Client: The target is large ribosomal subunit protein bL27, from unclassified Candidatus Dependentiae.

Target sequence: MATSKSGGSTSNGRDSIGKRLGCKRFDNQFVNCGEILVRQRGTKVNPGNNVKRGKDDTLFAIKPGFVKYYSGFKGRKFVKILEKLEA

Starting antibody Fv, heavy chain (HC) and light chain (LC), each numbered sequentially: VH: QVQLVQSGAEVRKPGASVTVSCKTSGYLSDIGIIVWVRQAPGQGLEWMGVILYHYGTQYFAQKFKGRVTLTRDTSTSTVFMELSSLRSDDTAIYYCARDRDPEEDPDAVNTLFFWGQGTLVTVSS VL: DIVMTQSPLSLPVTPGEAASISCRSSQSLLYSKGIYKLDWYLQKPGQSPQLLIYLASNRATGVPHRFSGSGSGTEFTLKISRVEAEDVGVYYCMQSIQLSTFGQGTKVEIK

Folding the sequences together gives this model.
């Protein structure tokens, strides 16, 4: 099931010089350390385990592993990195 | 213009430790990384580990876990790689390298756009 | 760990000939549709490695157009359309879909 893109707030400009907002990685995808998970304005998605938030609210992985989005406290959206059997 | 400038060559005896520094110029975003790669004489490139520069978070290839520590001093724009319990087969050139600003291409995170000049570490009895 | 296997390991060439280097991974390097986390580096004699091709097919800034990269999945190729003397050195592929690993290197030399 592609849980990709779609659903950006504004029609994300196809801005060839700017950054595209939205989720960059999705559930069960493997990511490396330092990979960007979400580009956003504000904290529509919050950092969970093994995820950090940069100054521009970009979320990125601090460890390799598998992406998992989930609903947390008060229905807020979160993303974490799971260490599977490949740890 | 991005430059990575490394400290000079080192000679050590087996069992000792060595620290190599890598000073980066130019902007490094808050999710920027510095990677360490080594190359034994006549051999290929070997990825060692990575540090997220601003956060200090580090991760290593399995072979090096327990012997390598990466640290940084953001006030001097410098990353340090310490390798302990040296063996003769640790003789190699050690490189630092970094990606570029992920705002330019977020898909190219972990691509090593910039490389230091290398630091020869010789471990001999 | 993902194993990266290059062939050939040694590639003597005549200036002006085309050259082709292959890189095979033990697992898919697919990052997203059409994008593979496979980079090519060149290490000229006595120098640090330098990036040539990133994400399978993109030339890095300043890399001559005679260099091209292609491939998908687990099989990738670097091509040099007309080898020049300055192209001698060791070529490495590297994957970064997981913890990064390099291929063994392909030494290109003038015969």

Consultant: Every structure and binding outcome here comes from computation rather than experiment.

Client: What happens with HC Tyr55 to Asp plus LC Tyr31 to Asn?

Consultant: The pair is predicted to destabilize the complex severely. HC Tyr55, in CDR-H2, rests against target Lys52 and Phe60 and hydrogen bonds to the target's Arg53 backbone. LC Tyr31, in CDR-L1, lies against target Arg25 and bonds to it through its own backbone. Losing two broad rings could be costly, but the candidate has no reliable pose to show how.

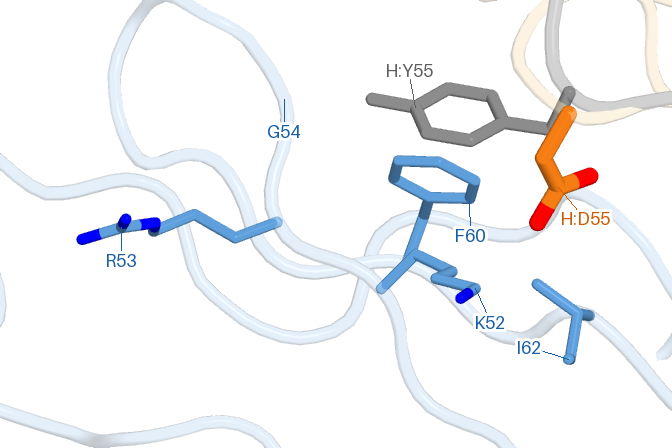
HC Tyr55 to Asp overlaid on the earlier pose near target Lys52, Arg53 and Phe60, with the old side chain gray, the new one orange and target residues blue. The close-ups each come from a single predicted structure, whose polar contacts are dashed; the discussion ignores those that don't recur across predictions.

Client: How about LC Lys37 to Arg with LC Ile97 to Val?

Consultant: These are predicted to destabilize the complex. LC Lys37 forms a salt bridge with target Glu35, while LC Ile97 only grazes target Phe30 and Asn32. Both mutations are chemically conservative, yet the model cannot place this candidate with confidence, so the cause is unclear.

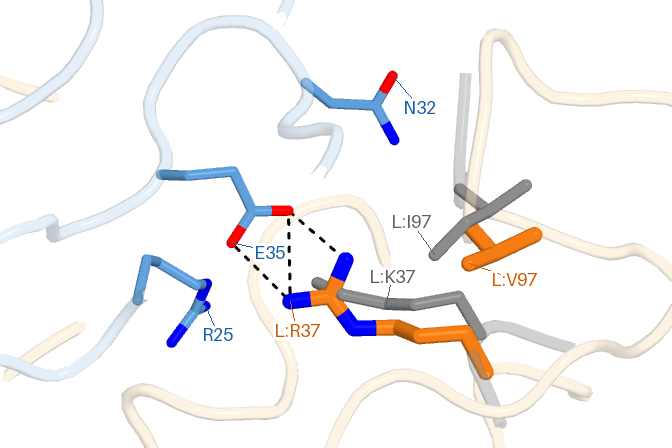
LC Lys37 to Arg and LC Ile97 to Val, with target Arg25, Asn32 and Glu35.

Client: And HC Tyr59 to Leu with LC Ser32 to Trp?

Consultant: A large destabilization is predicted. In the baseline, still the starting design, HC Tyr59 sits against target Pro64 and LC Ser32 brushes target Arg25. Aromatic rings pair well with proline, and tryptophan may crowd a serine's space, but the uncertain pose leaves both ideas as guesses.

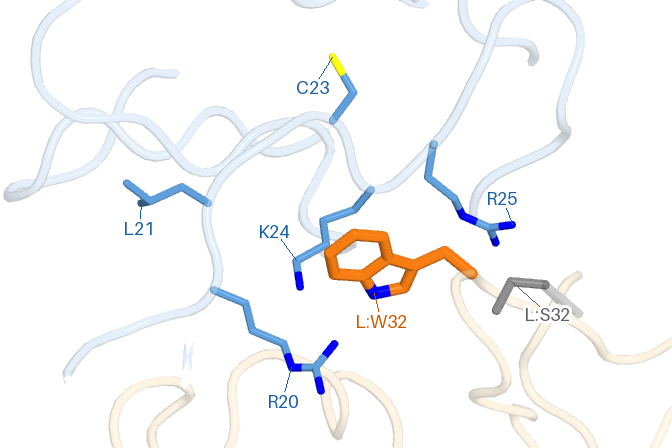
LC Ser32 to Trp beside target Lys24 and Arg25.

Client: What does HC Pro106 to Asp do?

Consultant: It is predicted to stabilize the complex. The proline, in CDR-H3, makes only glancing contact with target Ile36. Aspartate packs against that residue and forms salt bridges with target Lys24 and Arg39. A negative charge between two positive side chains is the likely source of the gain. This candidate becomes the baseline.

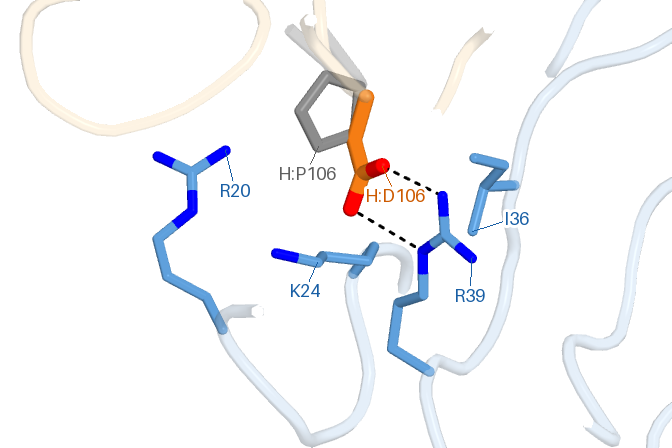
HC Pro106 to Asp among target Lys24, Ile36 and Arg39.

Client: What about HC Ile33 to Trp and LC Tyr31 to Thr?

Consultant: Together they are predicted to destabilize the complex sharply. HC Ile33 skims target Cys33 and Gly34, and the bulkier tryptophan skims only Gly34. LC Thr31 still lies against target Arg25 but lacks the tyrosine's backbone hydrogen bond. LC Leu99 also loses its backbone bond to target Asn32. The light chain's hold seems to loosen, though either mutation could be responsible.

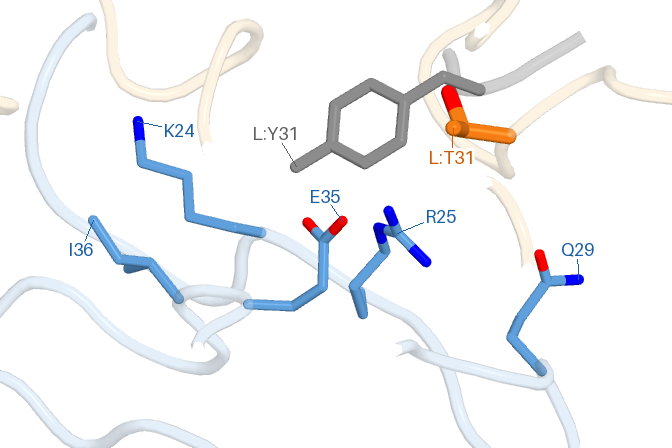
LC Tyr31 to Thr near target Lys24 and Arg25.

Client: Suppose HC Asp106 goes to Phe?

Consultant: That is predicted to destabilize the complex greatly. Phenylalanine packs against target Ile36 and Arg39, but both salt bridges, to target Lys24 and Arg39, disappear. Nonpolar contact apparently cannot replace charge pairing here.

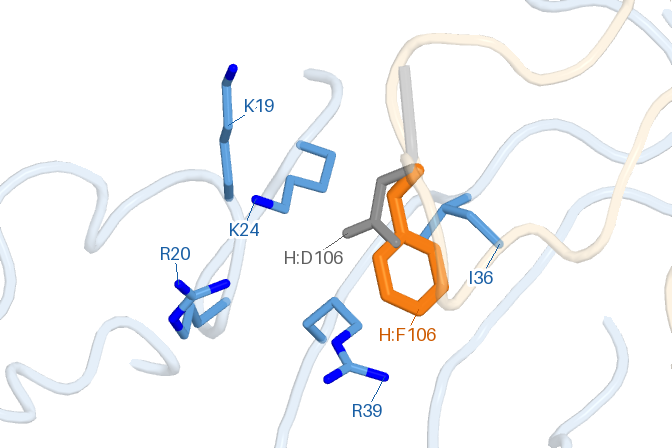
HC Asp106 to Phe, with target Lys24, Ile36 and Arg39.

Client: How does HC Tyr55 to Arg fare?

Consultant: Strong destabilization is predicted, with no dependable pose. Tyrosine offers a flat face to target Phe60 and Lys52. Arginine gives up that ring and may bring positive charge near the lysine. As a lone mutation, it shows that the prediction is sensitive to this position.

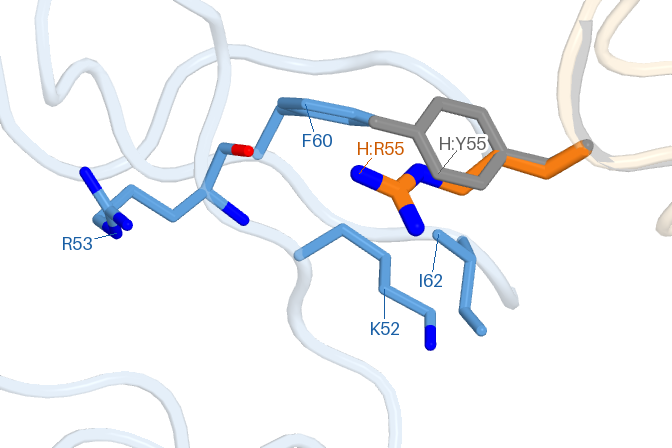
HC Tyr55 to Arg overlaid on the earlier pose near target Lys52 and Phe60.

Client: And HC Tyr55 to Lys combined with HC Asp106 to Gly?

Consultant: The combination is predicted to destabilize the complex heavily. It removes both the ring against target Lys52 and Phe60 and the carboxylate bridging target Lys24 and Arg39. Glycine may also loosen CDR-H3. Where the new residues settle is uncertain, and their effects cannot be separated.

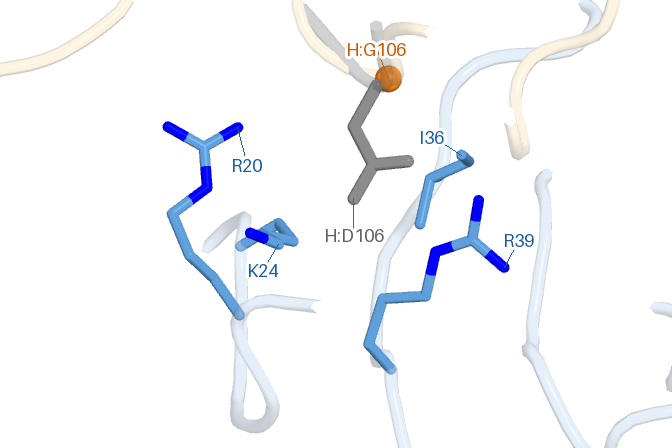
HC Asp106 to Gly overlaid on the earlier pose near target Lys24, Ile36 and Arg39.

Client: What comes of HC Asp30 to Asn with HC Asn110 to Ile?

Consultant: The complex is predicted to be far less stable. HC Asp30 hydrogen bonds to the backbone of target Lys55, whereas asparagine makes only faint contact there. HC Asn110 bonds to the backbone of target Cys33, while isoleucine just packs against target Asn32 and Glu35.

Nearby, HC Val50 loses contact with target Cys33, HC Val109 with target Glu35, and LC Gln98 loses its backbone bond to target Asn32. The two lost polar anchors may have been holding their neighbours in place.

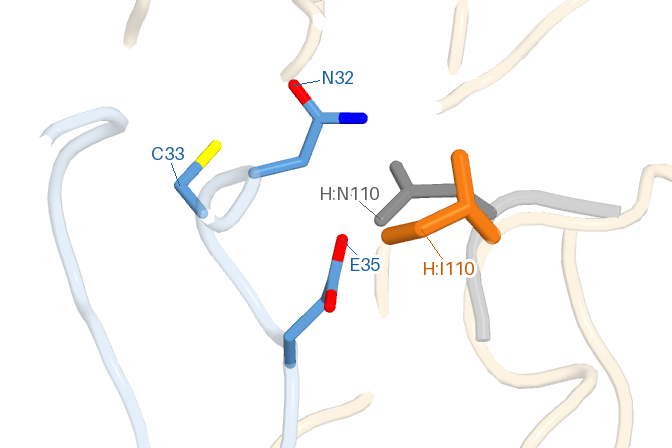
HC Asn110 to Ile by target Asn32, Cys33 and Glu35, with the old binder overlaid on the new pose.

Client: What about HC Asp30 to Glu with HC Glu103 to Tyr?

Consultant: This pair is predicted to stabilize the complex. HC Glu30, in CDR-H1, keeps the bond to the target's Lys55 backbone. In the baseline, HC Glu103 sits near target Asp56, a like charge. Tyrosine removes that pairing, packs against target Lys55 and Thr58, hydrogen bonds to the Lys55 backbone, and bonds to target Arg39 through its own backbone. HC Thr57 also gains a bond to the backbone of target Ile62.

The contacts suggest the tyrosine contributes more, but neither mutation is tested alone. Both carry forward into the new baseline.

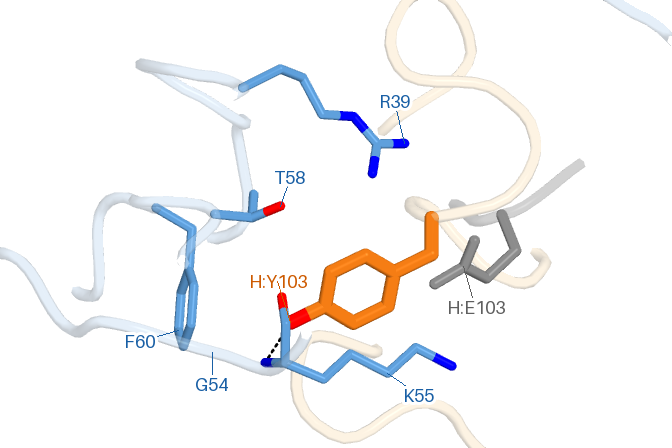
HC Glu103 to Tyr by target Arg39, Lys55 and Thr58, with the old binder overlaid on the new pose.

Client: What is the effect of HC Arg100 to Pro?

Consultant: It is predicted to destabilize the complex, although neither residue touches the target consistently. HC Pro102 gains a backbone bond to target Arg39, but HC Val109 loses contact with target Gly34, and HC Asn110 loses its bond to the target's Cys33 backbone. Proline restricts the backbone, so it may reshape CDR-H3 and displace residues farther along.

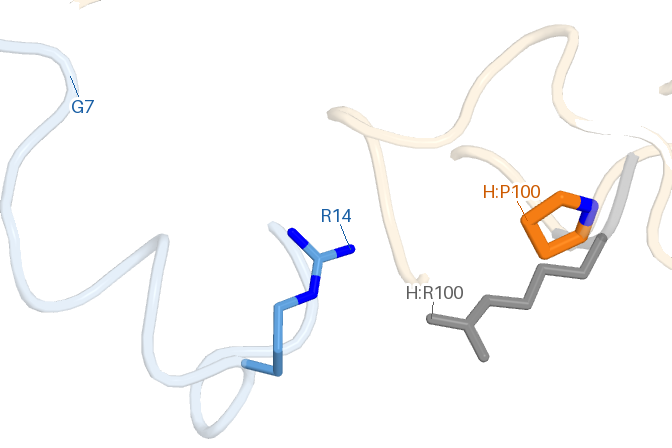
HC Arg100 to Pro, with target Gly7 and Arg14.

Client: And HC Leu52 to Ile alongside HC Asp105 to Gly?

Consultant: The prediction is a less stable complex. HC Ile52 keeps the leucine's contact with target Ile62 and adds target Cys33. HC Asp105 has no lasting contact, and glycine just grazes target Lys19. The pose shifts: HC Pro102 gains a backbone bond to target Arg39, while HC Tyr103 loses its own, along with its contact with target Thr58. Unseating that tyrosine may outweigh the additions.

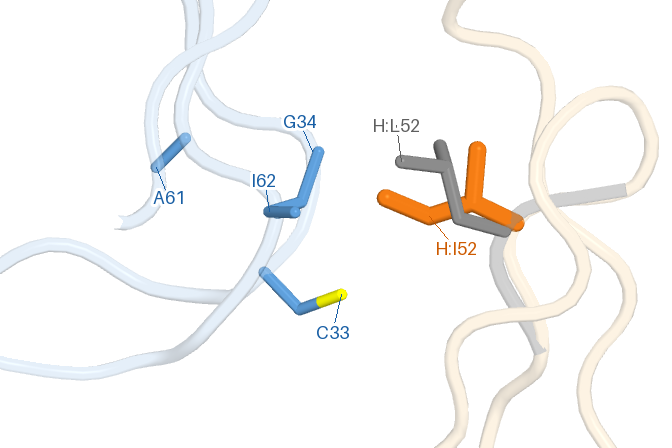
HC Leu52 to Ile near target Cys33 and Ile62, with the old binder overlaid on the new pose.

Client: How does HC Asn110 to Leu turn out?

Consultant: Leucine is predicted to destabilize the complex. It still packs against target Asn32, but its side chain cannot hydrogen bond to the target's Cys33 backbone. HC Thr57 also loses its packing against target Ile62. As with isoleucine earlier, a nonpolar residue seems a poor substitute for the amide.

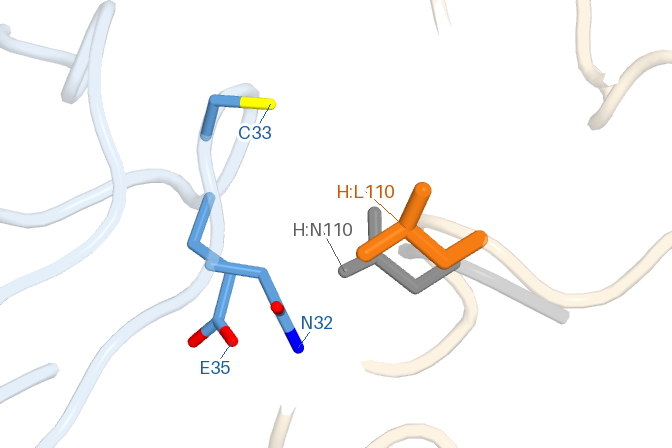
HC Asn110 to Leu beside target Asn32, Cys33 and Glu35.

Client: What about HC Tyr103 to Trp?

Consultant: Destabilization is predicted. Tryptophan lies against target Lys19 and Arg39 instead of Lys55 and Thr58, and both of the tyrosine's hydrogen bonds vanish. So does the bond from HC Thr57 to the target's Ile62 backbone. The larger ring probably does not fit where tyrosine sits.

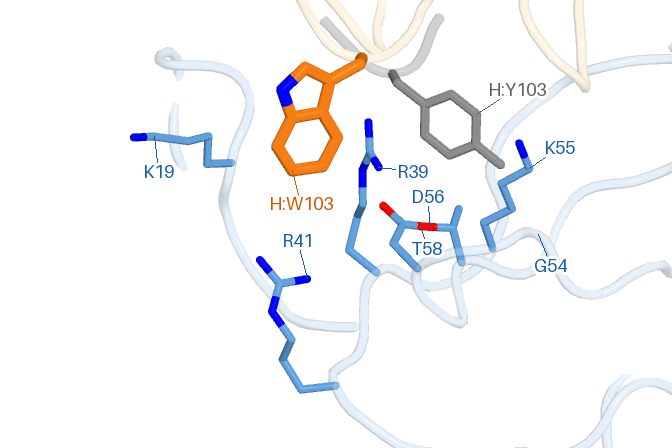
HC Tyr103 to Trp among target Lys19, Arg39, Lys55 and Thr58.

Client: And HC Tyr55 to Ser?

Consultant: Serine is predicted to destabilize the complex. It hardly reaches target Lys52 and leaves target Phe60. HC Glu30 picks up contact with Phe60, but HC Thr57 loses its bond to the target's Ile62 backbone. Small, acidic and basic replacements all appear in candidates that fall behind, which suggests the ring matters.

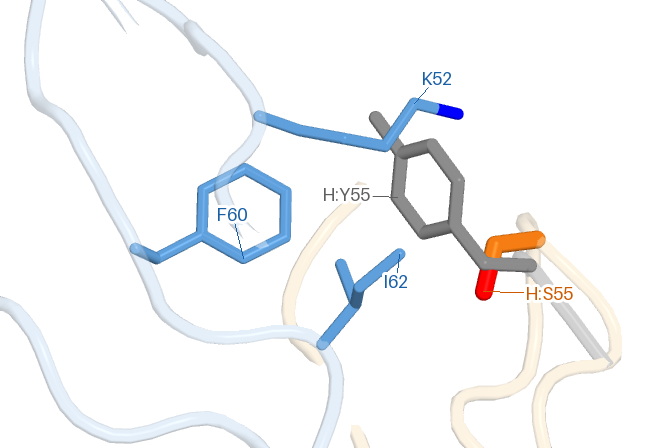
HC Tyr55 to Ser near target Lys52, Phe60 and Ile62.

Client: What happens with HC Tyr59 to Glu plus HC Tyr103 to Phe?

Consultant: They are predicted to destabilize the complex substantially. HC Glu59 still meets target Pro64, though without an aromatic face. HC Phe103 keeps the packing against target Lys55 and Thr58, and its backbone bonds to target Lys19 as well as Arg39. Lacking a hydroxyl, it loses the bond to the Lys55 backbone. HC Tyr55 gains contact with target Ile62. So much contact survives that the size of the drop is hard to explain or to assign.

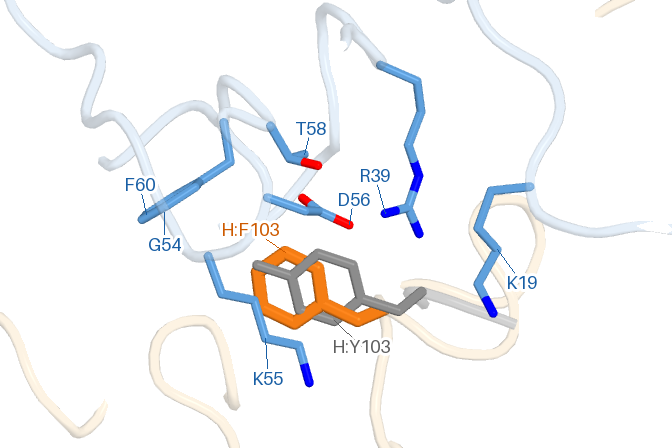
HC Tyr103 to Phe with target Lys19, Arg39, Lys55 and Thr58.

Client: How about HC Asp106 to Trp?

Consultant: The complex is predicted to be greatly destabilized. Tryptophan spreads over target Arg20, Lys24 and Ile36, but forfeits the salt bridges to target Lys24 and Arg39. HC Tyr103 also loses its backbone bond to Arg39. As with phenylalanine, this basic patch appears to prefer charge to bulk.

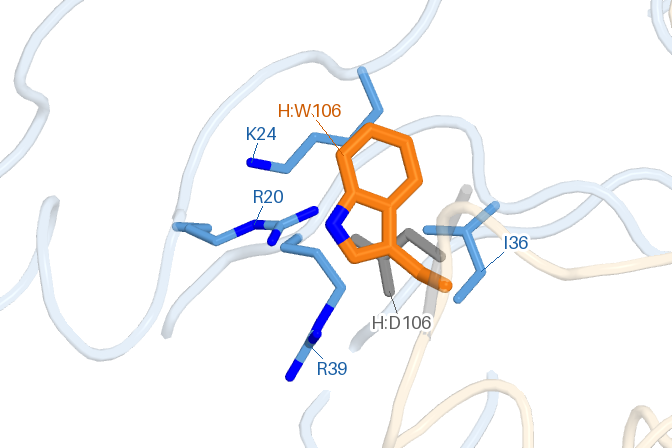
HC Asp106 to Trp among target Arg20, Lys24, Ile36 and Arg39.

Client: And LC Ile97 to Trp?

Consultant: That is predicted to destabilize the complex. The isoleucine, in CDR-L3, lightly touches target Arg25, Phe30 and Asn32, while tryptophan brushes only Phe30. HC Tyr55 gains contact with target Ile62, but LC Tyr31 loses its backbone bond to target Arg25. The larger side chain may disturb the neighbouring CDR-L1.

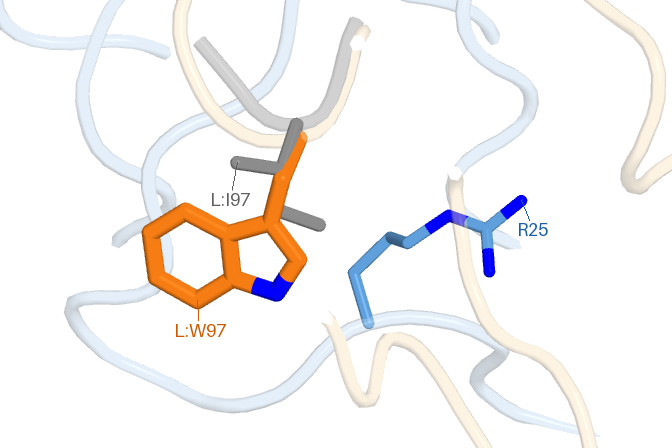
LC Ile97 to Trp near target Arg25.

Client: Which design comes out best overall?

Consultant: The one carrying HC Asp30 to Glu, HC Glu103 to Tyr and HC Pro106 to Asp. Its complex is predicted to be far more stable than the starting one, with a confidently modelled interface.

Its sequence: VH: QVQLVQSGAEVRKPGASVTVSCKTSGYLSEIGIIVWVRQAPGQGLEWMGVILYHYGTQYFAQKFKGRVTLTRDTSTSTVFMELSSLRSDDTAIYYCARDRDPYEDDDAVNTLFFWGQGTLVTVSS VL: DIVMTQSPLSLPVTPGEAASISCRSSQSLLYSKGIYKLDWYLQKPGQSPQLLIYLASNRATGVPHRFSGSGSGTEFTLKISRVEAEDVGVYYCMQSIQLSTFGQGTKVEIK

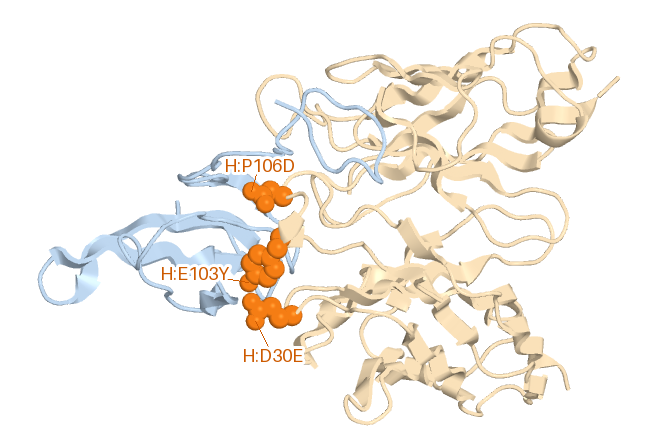
The whole final complex, with the target pale blue, the binder pale orange and side chains that differ from the start as orange spheres.

Client: So what does this target want from a binder?

Consultant: In CDR-H3, the predictions favor a small acid at HC 106 between target Lys24 and Arg39, a tyrosine at HC 103 against target Lys55 and Thr58, and an asparagine at HC 110 bonding to the target's Cys33 backbone. In CDR-H2, they favor the ring of HC Tyr55 against target Lys52 and Phe60.

With less direct evidence, they support an acid at HC 30 for the target's Lys55 backbone, HC Tyr59 against target Pro64, and LC Tyr31 against target Arg25. HC Ile31, Val50, Leu52, Thr57 and Val109 supply further packing, while LC Ser96 and Gln98 hold target Asn32 through their backbones.

The predictions disfavor aromatic bulk at HC 106, tryptophan at HC 103 or LC 97, nonpolar residues at HC 110, small or charged ones at HC 55, and proline at HC 100. Added contact is a poor trade when it costs an existing salt bridge or hydrogen bond.